The target is ubiquitin-related modifier 1 from Acipenser.

Target sequence: MGMTSCEETEEEPRFCEEAPGYRAKMAAPIDLHLEFGGGAELLFGGVKDHHVKLPSQSEPWNVKQLLAWIKTNLLRERPELFIQGDTVRPGILVLINDADWELMGELDYMLEDQDNVVFISTLHGG

Starting antibody Fv, with each chain numbered sequentially: VH: EVQLVQSGAEVKKPGESLKISCKGSGYPFAHFITHWVRQAPGQRLEWMGSIIGKIGYLAYNQKFKDRFVFSLDTSVSTAYLQISSLKAEDTAVYYCARGGTGKSEYWGQGTTVTVSS VL: DIQMTQSPSSVSASVGDRVTITCSASQGISFTLNWYQQKPGKAPKLLIYHADRLASGVPSRFSGSGSGTDFTLTISSLQPEDFATYYCQYRGLDGVTFGGGTKLEIK

The two are predicted to dock like this:
């Protein structure tokens, strides 16, 4: 015996609609392959390959947000050797799916599921 | 349309040299990794090295540290593989490729090299 | 360096058969494993990337599975065009390693 919570009105059936509202659309989680090389992996416990899942959020992920996430979740030491301001330290080459991120919009590139993002320290000797 | 077009087949004698070209078109050549892979008759594929215009060598297989030189001329969107002091075991098909991280890959048609006395 | 061991080295099968090919890495590589198909005289063609993702334009009868060290390529119902050699590949920043290949022949 199933009773619905929807009730007819005196004159016509009512729609059983919830108030519009607080069900914000969340972007699906994305899986990424992150690679660190040229010595950059030392800042991550020597681990070169990281298969990570970025959590759902209301905005799509871009590289700027990825760098903040990496700083919080993966970096083990000396964040100034990887991140300067809101971007990578000068001398770190960034590749997205085998292409230089300069082609892809750099910090504004919108990440896609299964993207491969590579960070290679070229070390300026400074 | 993305294409990689390689130079034609080579028949050489031991001790000679050759230079294989790989011209990339339809994309910003200097900003993509170019990979070199060879395959001797009846053998597995063998990665040789990877290069990109910004820094040159990204990585290479130590097996090919001698006699094999990879280079780029970004002004004509062309990668080169130069092999010196050819040996019979250098007989193989040599491929260049763009990509290889899974989503989009483009391969040259291959350059057959035969080294025989 | 990471070594890739592929088995079987060859298999004979008929059109319509289900075929499974395996690949083992000498150490954990998470999901960084690709599968390639190669026909005689042709460049390799990417089938599966990141262990289980179908590359663009590849028929759904191909599937990949596994993670860590043990990986499988499955062809659910062989077609005449599937007779080829199949290679697994590990791809990292410091190098790329292919398996020894599995030749799939018509029975």
């Amino acid at each position: 015996m199933g009773m619905t919570s929807c009730e007819e009105t005196e004159e016509e059936p009512r729609f059983c609609e919830e108030a519009p509202g607080y069900r914000a659309k969340m972007a699906a989680p994305i899986d990424l392959h992150l690679e660190f090389g040229g010595g950059a992996e030392l800042l991550f416990g020597g681990v070169k390959d990281h298969h990570v899942k970025l959590p759902s959020q209301s905005e799509p992920w871009n590289v700027k947000q990825l760098l903040a996430w990496i700083k919080t979740n993966l970096l083990r030491e000396r964040p100034e050797l990887f991140i300067q301001g809101d971007t990578v330290r000068p001398g770190i080459l960034v590749l997205i799916n085998d292409a230089d991120w300069e082609l892809m919009g750099e910090l504004d590139y919108m990440l896609e599921d299964q993207d491969n993002v590579v960070f290679i320290s070229t070390l300026h000797g400074g | 349309e993305v294409q990689l077009v390689q130079s034609g087949a080579e028949v050489k004698k031991p001790g000679e040299s050759l230079k294989i070209s790989c011209k990339g078109s339809g994309y910003p050549f200097a900003h993509f990794i170019t990979h070199w892979v060879r395959q001797a008759p009846g053998q597995r594929l063998e990665w040789m090295g990877s290069i990109i215009g910004k820094i040159g060598y990204l990585a290479y297989n130590q097996k090919f540290k001698d006699r094999f030189v990879f280079s780029l001329d970004t002004s004509v969107s062309t990668a080169y593989l130069q092999i010196s002091s050819l040996k019979a075991e250098d007989t193989a098909v040599y491929y260049c490729a763009r990509g290889g991280t899974g989503k989009s890959e483009y391969w040259g048609q291959g350059t057959t090299v035969t080294v025989s006395s | 360096d990471i070594q890739m061991t592929q088995s079987p080295s060859s298999v004979s099968a008929s059109v319509g058969d289900r075929v499974t090919i395996t690949c083992s890495a000498s150490q954990g590589i998470s999901f960084t494993l690709n599968w390639y198909q190669q026909k005689p005289g042709k460049a390799p063609k990417l089938l599966i990337y990141h262990a289980d993702r179908l590359a663009s334009g590849v028929p759904s009868r191909f599937s990949g599975s596994g993670s860590g060290t043990d990986f499988t390529l499955t062809i659910s119902s062989l077609q005449p065009e599937d007779f080829a050699t199949y290679y697994c590949q590990y791809r990292g920043l410091d190098g790329v390693t292919f398996g020894g290949g599995t030749k799939l022949e018509i029975k």

All structures and binding effects described here come from computational prediction, and none is measured.

The first mutant carries heavy G102K, in CDR-H3, where the glycine makes no steady contact with the target. For binding, this replacement is predicted to be beneficial. The lysine packs against target N97, forms salt bridges with E112 and D115, and hydrogen-bonds to the backbone of D113. A long, positive side chain probably suits this acidic loop, reaching carboxylates that glycine cannot. This mutant becomes the reference.

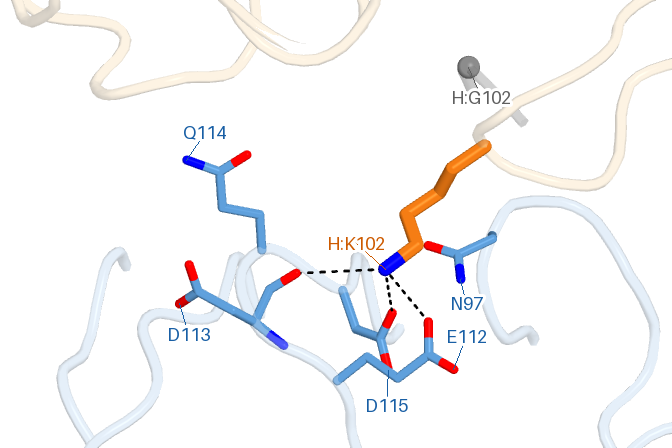
Heavy G102K near target N97 and E112 to D115, with the old binder laid onto the new pose, the old side chain gray, the new one orange and target residues blue. These views use one predicted model apiece and draw its polar contacts as dashes; the discussion ignores those that don't recur across predictions.

Light L93F changes a CDR-L3 leucine that packs against target E35, V118 and I120 and hydrogen-bonds to E35 through the backbone. Upon this replacement, the complex is predicted to form more readily. Phenylalanine keeps those contacts and adds target G37, although light D94 now lies near the like-charged target E35. The larger ring likely covers this partly hydrophobic strand surface more fully. The reference now carries both replacements.

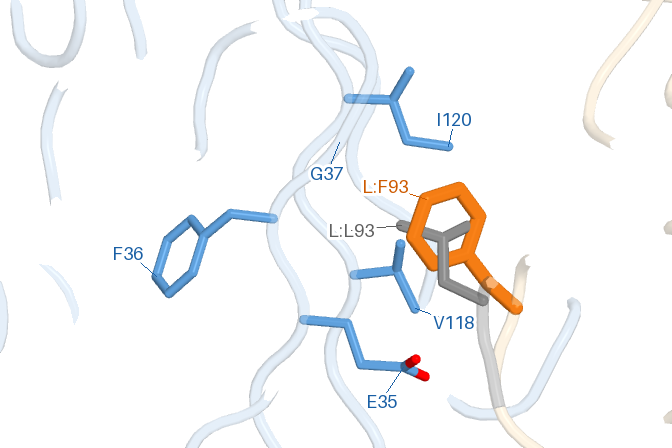
Light L93F beside target E35, G37, V118 and I120.

Light F93E puts an acid in place of that ring, which rests on target E35, G37, V118 and I120. It leaves the modelled hold on the target looser than in the reference. The glutamate gains a backbone hydrogen bond with target D49 and packs against F36 and K48, but it loses V118 and I120 and brings its charge close to E35. Lost hydrophobic packing and repulsion plausibly outweigh the gains, even though light D94 is no longer near target E35. Phenylalanine stays.

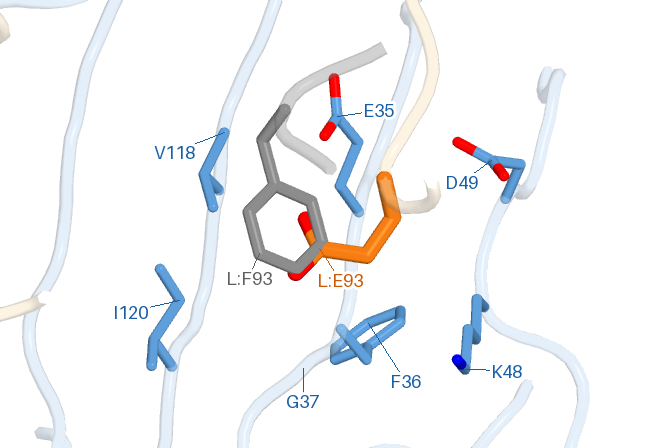
Light F93E among target E35, F36, G37, K48, D49, V118 and I120.

Next is light D94E, at an aspartate that forms a salt bridge with target K48 while lying close to E35. Predicted binding holds. Glutamate keeps the bridge and avoids the like-charge approach, which suggests that this repulsion costs little. The reference keeps aspartate.

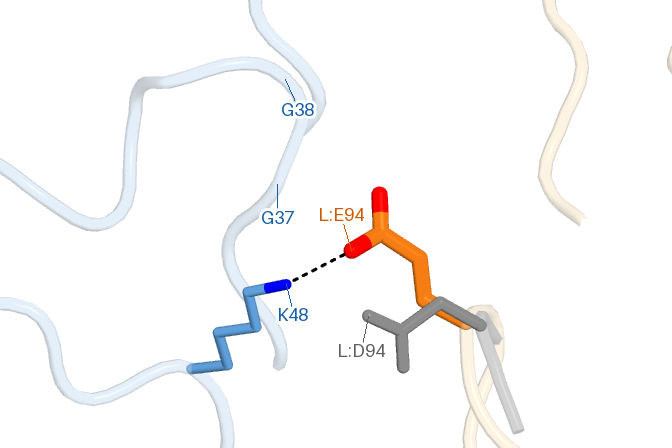
Light D94E near target G37, G38 and K48.

Heavy K102R exchanges the lysine that engages target N97, E112, D113 and D115. Following this replacement, the modelled complex is about equally stable. Arginine reproduces the same contacts, so reach and positive charge seem to matter more than the shape of the charged group. Lysine is retained.

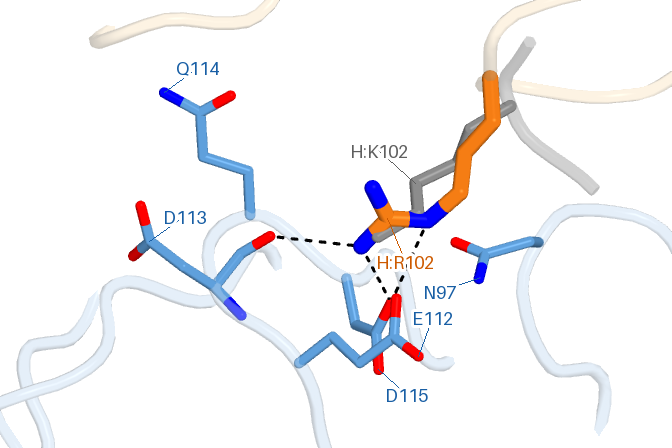
Heavy K102R against target N97 and E112 to D115.

Heavy H31S shortens a CDR-H1 histidine that packs against target D100 and L103, hydrogen-bonds to E102 and shares a backbone hydrogen bond with D100. The replacement is computed to be neutral for binding. Serine keeps the backbone bond and the L103 contact, so the other histidine contacts appear dispensable. The reference is unchanged.

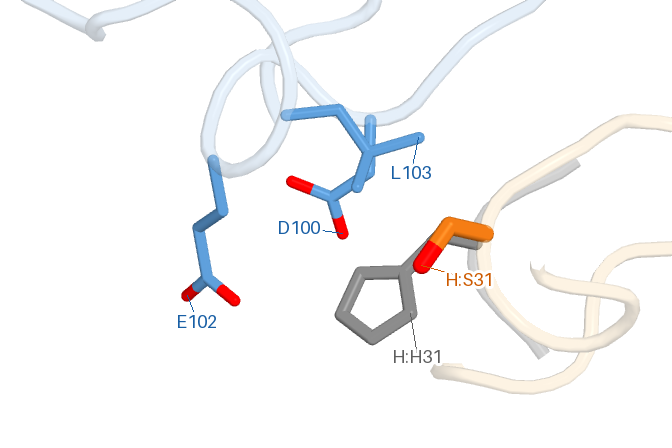
Heavy H31S beside target D100, E102 and L103.

In CDR-L1, light F31L replaces a ring that lies on target D31, L32, H33 and Q114. The mutant complex is expected to form about as readily as the reference. Leucine touches target H51 instead, as do light T32 and H50, while light S30 loses H51. Light Y49 picks up target Q114, and light R53 loses its hydrogen bond there. These exchanges may cancel out, and phenylalanine stays.

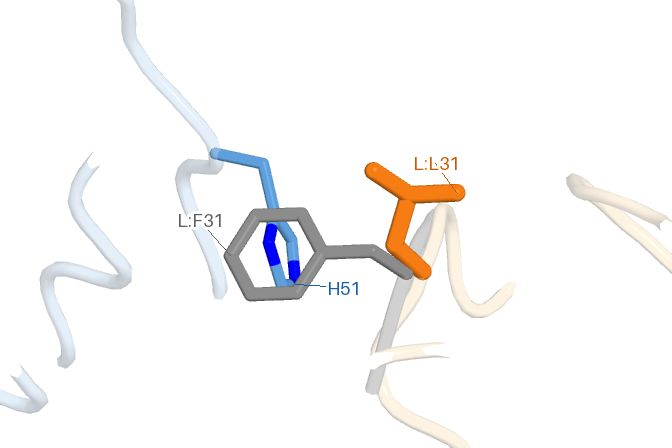
Light F31L and target H51, with the old binder laid onto the new pose.

Light I29V trims a CDR-L1 residue that only grazes target H51. The predicted hold on the target remains as it was. Valine makes no steady contact, and the gains and losses nearby, including a new hydrogen bond from heavy T101 to target N116, apparently balance. Isoleucine is kept.

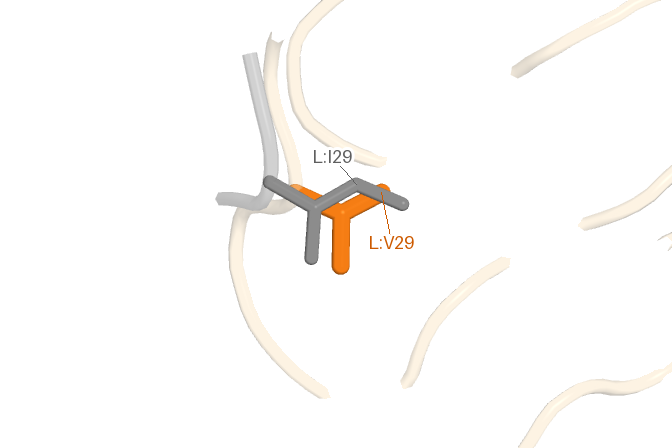
Light I29V, with the old binder laid onto the new pose and no target residue close enough to draw.

Light Y90R changes a CDR-L3 tyrosine in faint contact with target H33 and D49. In the prediction, binding holds steady. Arginine forms a salt bridge with target D49, whose benefit may be offset by the cost of stripping water from both charges. It is not carried forward.

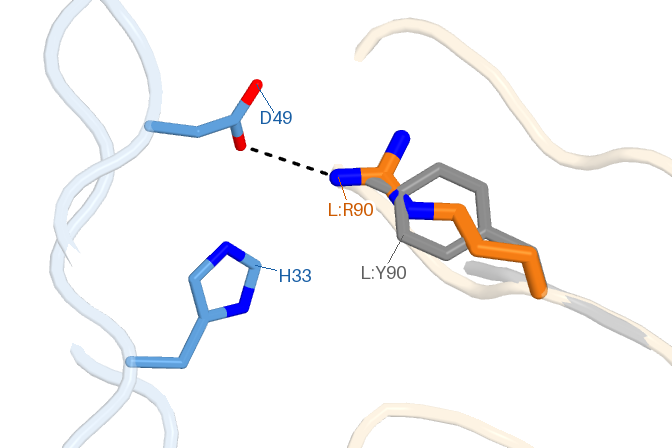
Light Y90R near target H33 and D49.

Heavy G99R adds a long side chain in CDR-H3, where glycine just brushes target D98. The resulting complex is predicted to be about as stable as the reference. Arginine packs against target N97 and D98 without forming a salt bridge, perhaps because light R91 already pairs with D98. Elsewhere, light Y90 gains a hydrogen bond to target D49 and light F31 loses target D31. Glycine remains.

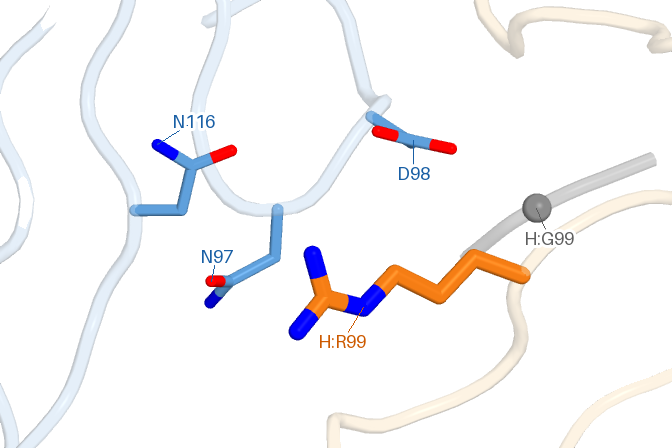
Heavy G99R beside target N97, D98 and N116.

Heavy T101G removes a CDR-H3 side chain that scarcely reaches target N97. Its modelled effect on binding is neutral. Glycine lies in similarly faint contact with target N97 and D98, so there is probably little to lose here. The reference keeps threonine.

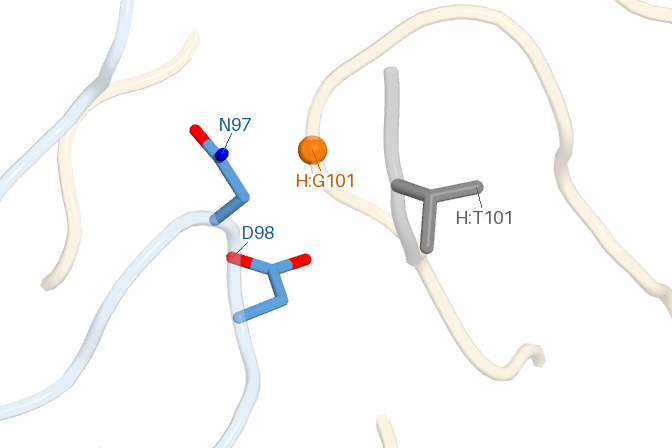
Heavy T101G near target N97 and D98, with the old binder laid onto the new pose.

Heavy H31Y returns to the histidine that meets target D100, E102 and L103. With tyrosine there, the complex is predicted to form just as readily. The ring packs against all three and the backbone bond to D100 persists, but the hydrogen bond to E102 goes. As with serine, side-chain identity seems secondary, and histidine stays.

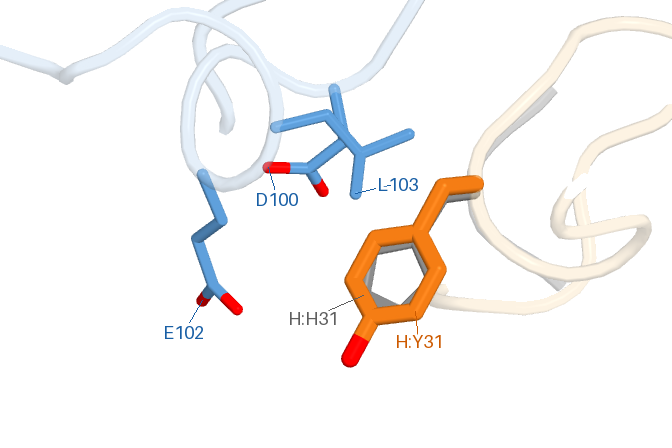
Heavy H31Y against target D100, E102 and L103.

Heavy T101Y enlarges the threonine at the fringe of target N97. This leaves the computed grip on the target much as it was. Tyrosine packs against target N97 and N116, but these polar neighbors may offer a ring little reward. With glycine, threonine and tyrosine all comparable, the reference stands.

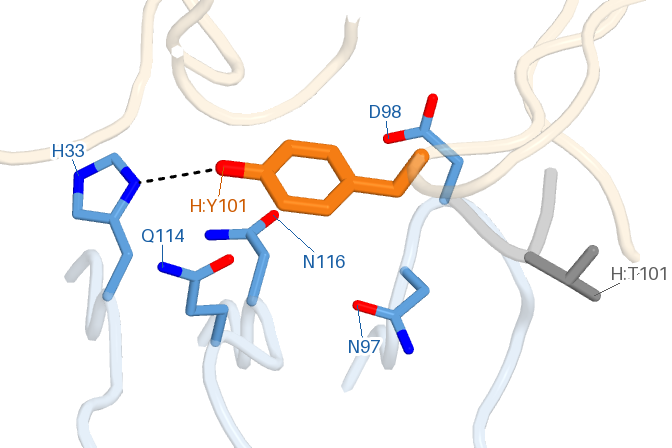
Heavy T101Y near target N97, D98 and N116, with the old binder laid onto the new pose.

Light F31N puts a small polar residue in place of the ring on target D31, L32, H33 and Q114. Modelled binding again holds. Asparagine gives up that packing and hydrogen-bonds to target Q114, while light R53 loses its own hydrogen bond to that residue. Together with the leucine mutant, this suggests the ring is not essential, though the reference retains it.

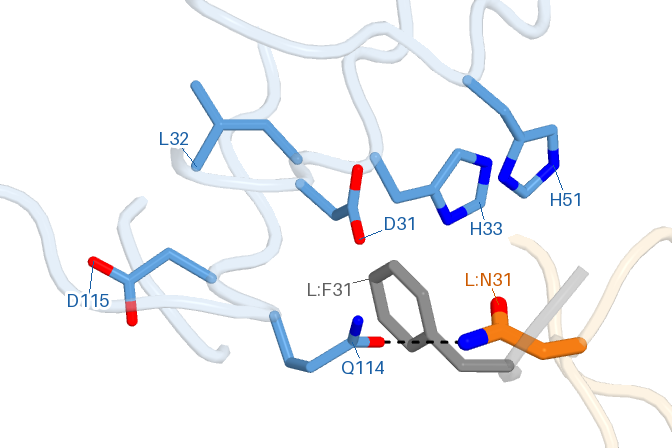
Light F31N among target D31, L32, H33, H51 and Q114.

Heavy K54R alters a CDR-H2 lysine that packs against target D100 and forms salt bridges with D100 and E102. After the replacement, the predicted complex is equally stable. Arginine preserves both bridges and shifts its packing to target L93, so either base seems to serve. Lysine stays.

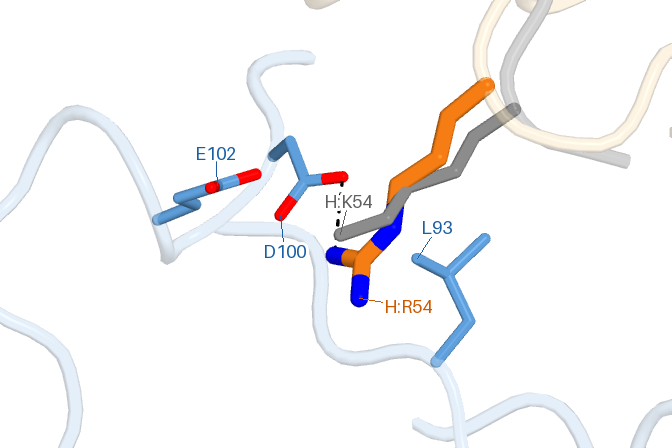
Heavy K54R with target L93, D100 and E102.

Light R91K swaps the CDR-L3 arginine that forms a salt bridge with target D98. For predicted binding, the swap is neutral. Lysine makes the same bridge, presumably supplying the charge just as well. Arginine is kept.

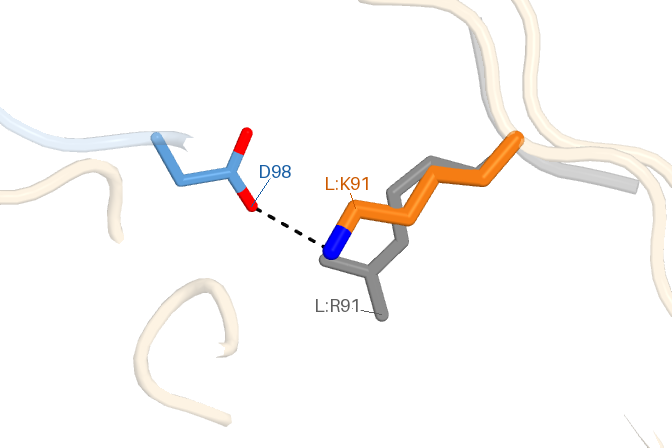
Light R91K facing target D98.

Heavy F32Y adds a hydroxyl to the CDR-H1 ring that rests on target A99 and L103. The complex is expected to form as readily as before. Tyrosine packs against the same residues and gains no hydrogen bond to the target, so the ring probably does the work in both. The reference is unchanged.

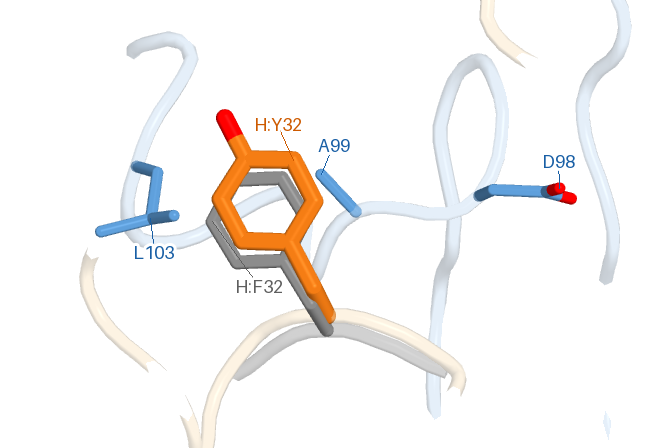
Heavy F32Y beside target D98, A99 and L103.

The best design overall carries heavy G102K and light L93F. It is predicted to bind far better than the starting antibody, and its interface is modelled with confidence.

Final sequence: VH: EVQLVQSGAEVKKPGESLKISCKGSGYPFAHFITHWVRQAPGQRLEWMGSIIGKIGYLAYNQKFKDRFVFSLDTSVSTAYLQISSLKAEDTAVYYCARGGTKKSEYWGQGTTVTVSS VL: DIQMTQSPSSVSASVGDRVTITCSASQGISFTLNWYQQKPGKAPKLLIYHADRLASGVPSRFSGSGSGTDFTLTISSLQPEDFATYYCQYRGFDGVTFGGGTKLEIK

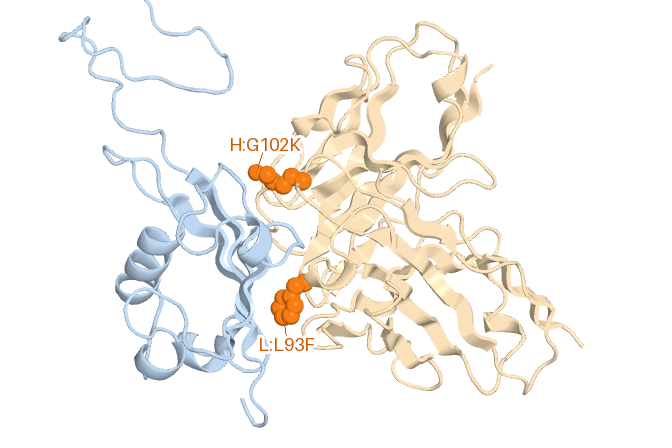
The whole final complex, with the target pale blue, the binder pale orange and the side chains that differ from the start as orange spheres.

For this target, the predictions favor a long basic side chain at heavy 102, facing target E112 and D115, and a large hydrophobic one at light 93, covering target G37, V118 and I120. Lysine and arginine are comparable at heavy 102, while phenylalanine outperforms leucine at light 93. An acid at light 93, beside target E35, is the replacement to avoid.

The rest of the modelled interface pairs either base at heavy 54 with target D100 and E102, either base at light 91 with target D98, and either acid at light 94 with target K48. Phenylalanine or tyrosine at heavy 32 covers target A99 and L103. Heavy I33 and H35 hydrogen-bond to target D98 and light R53 pairs with target D113, though these are untested. Heavy 31, heavy 101 and light 31 tolerate varied side chains, and extra contacts from arginine at heavy 99 or light 90 bring no predicted gain.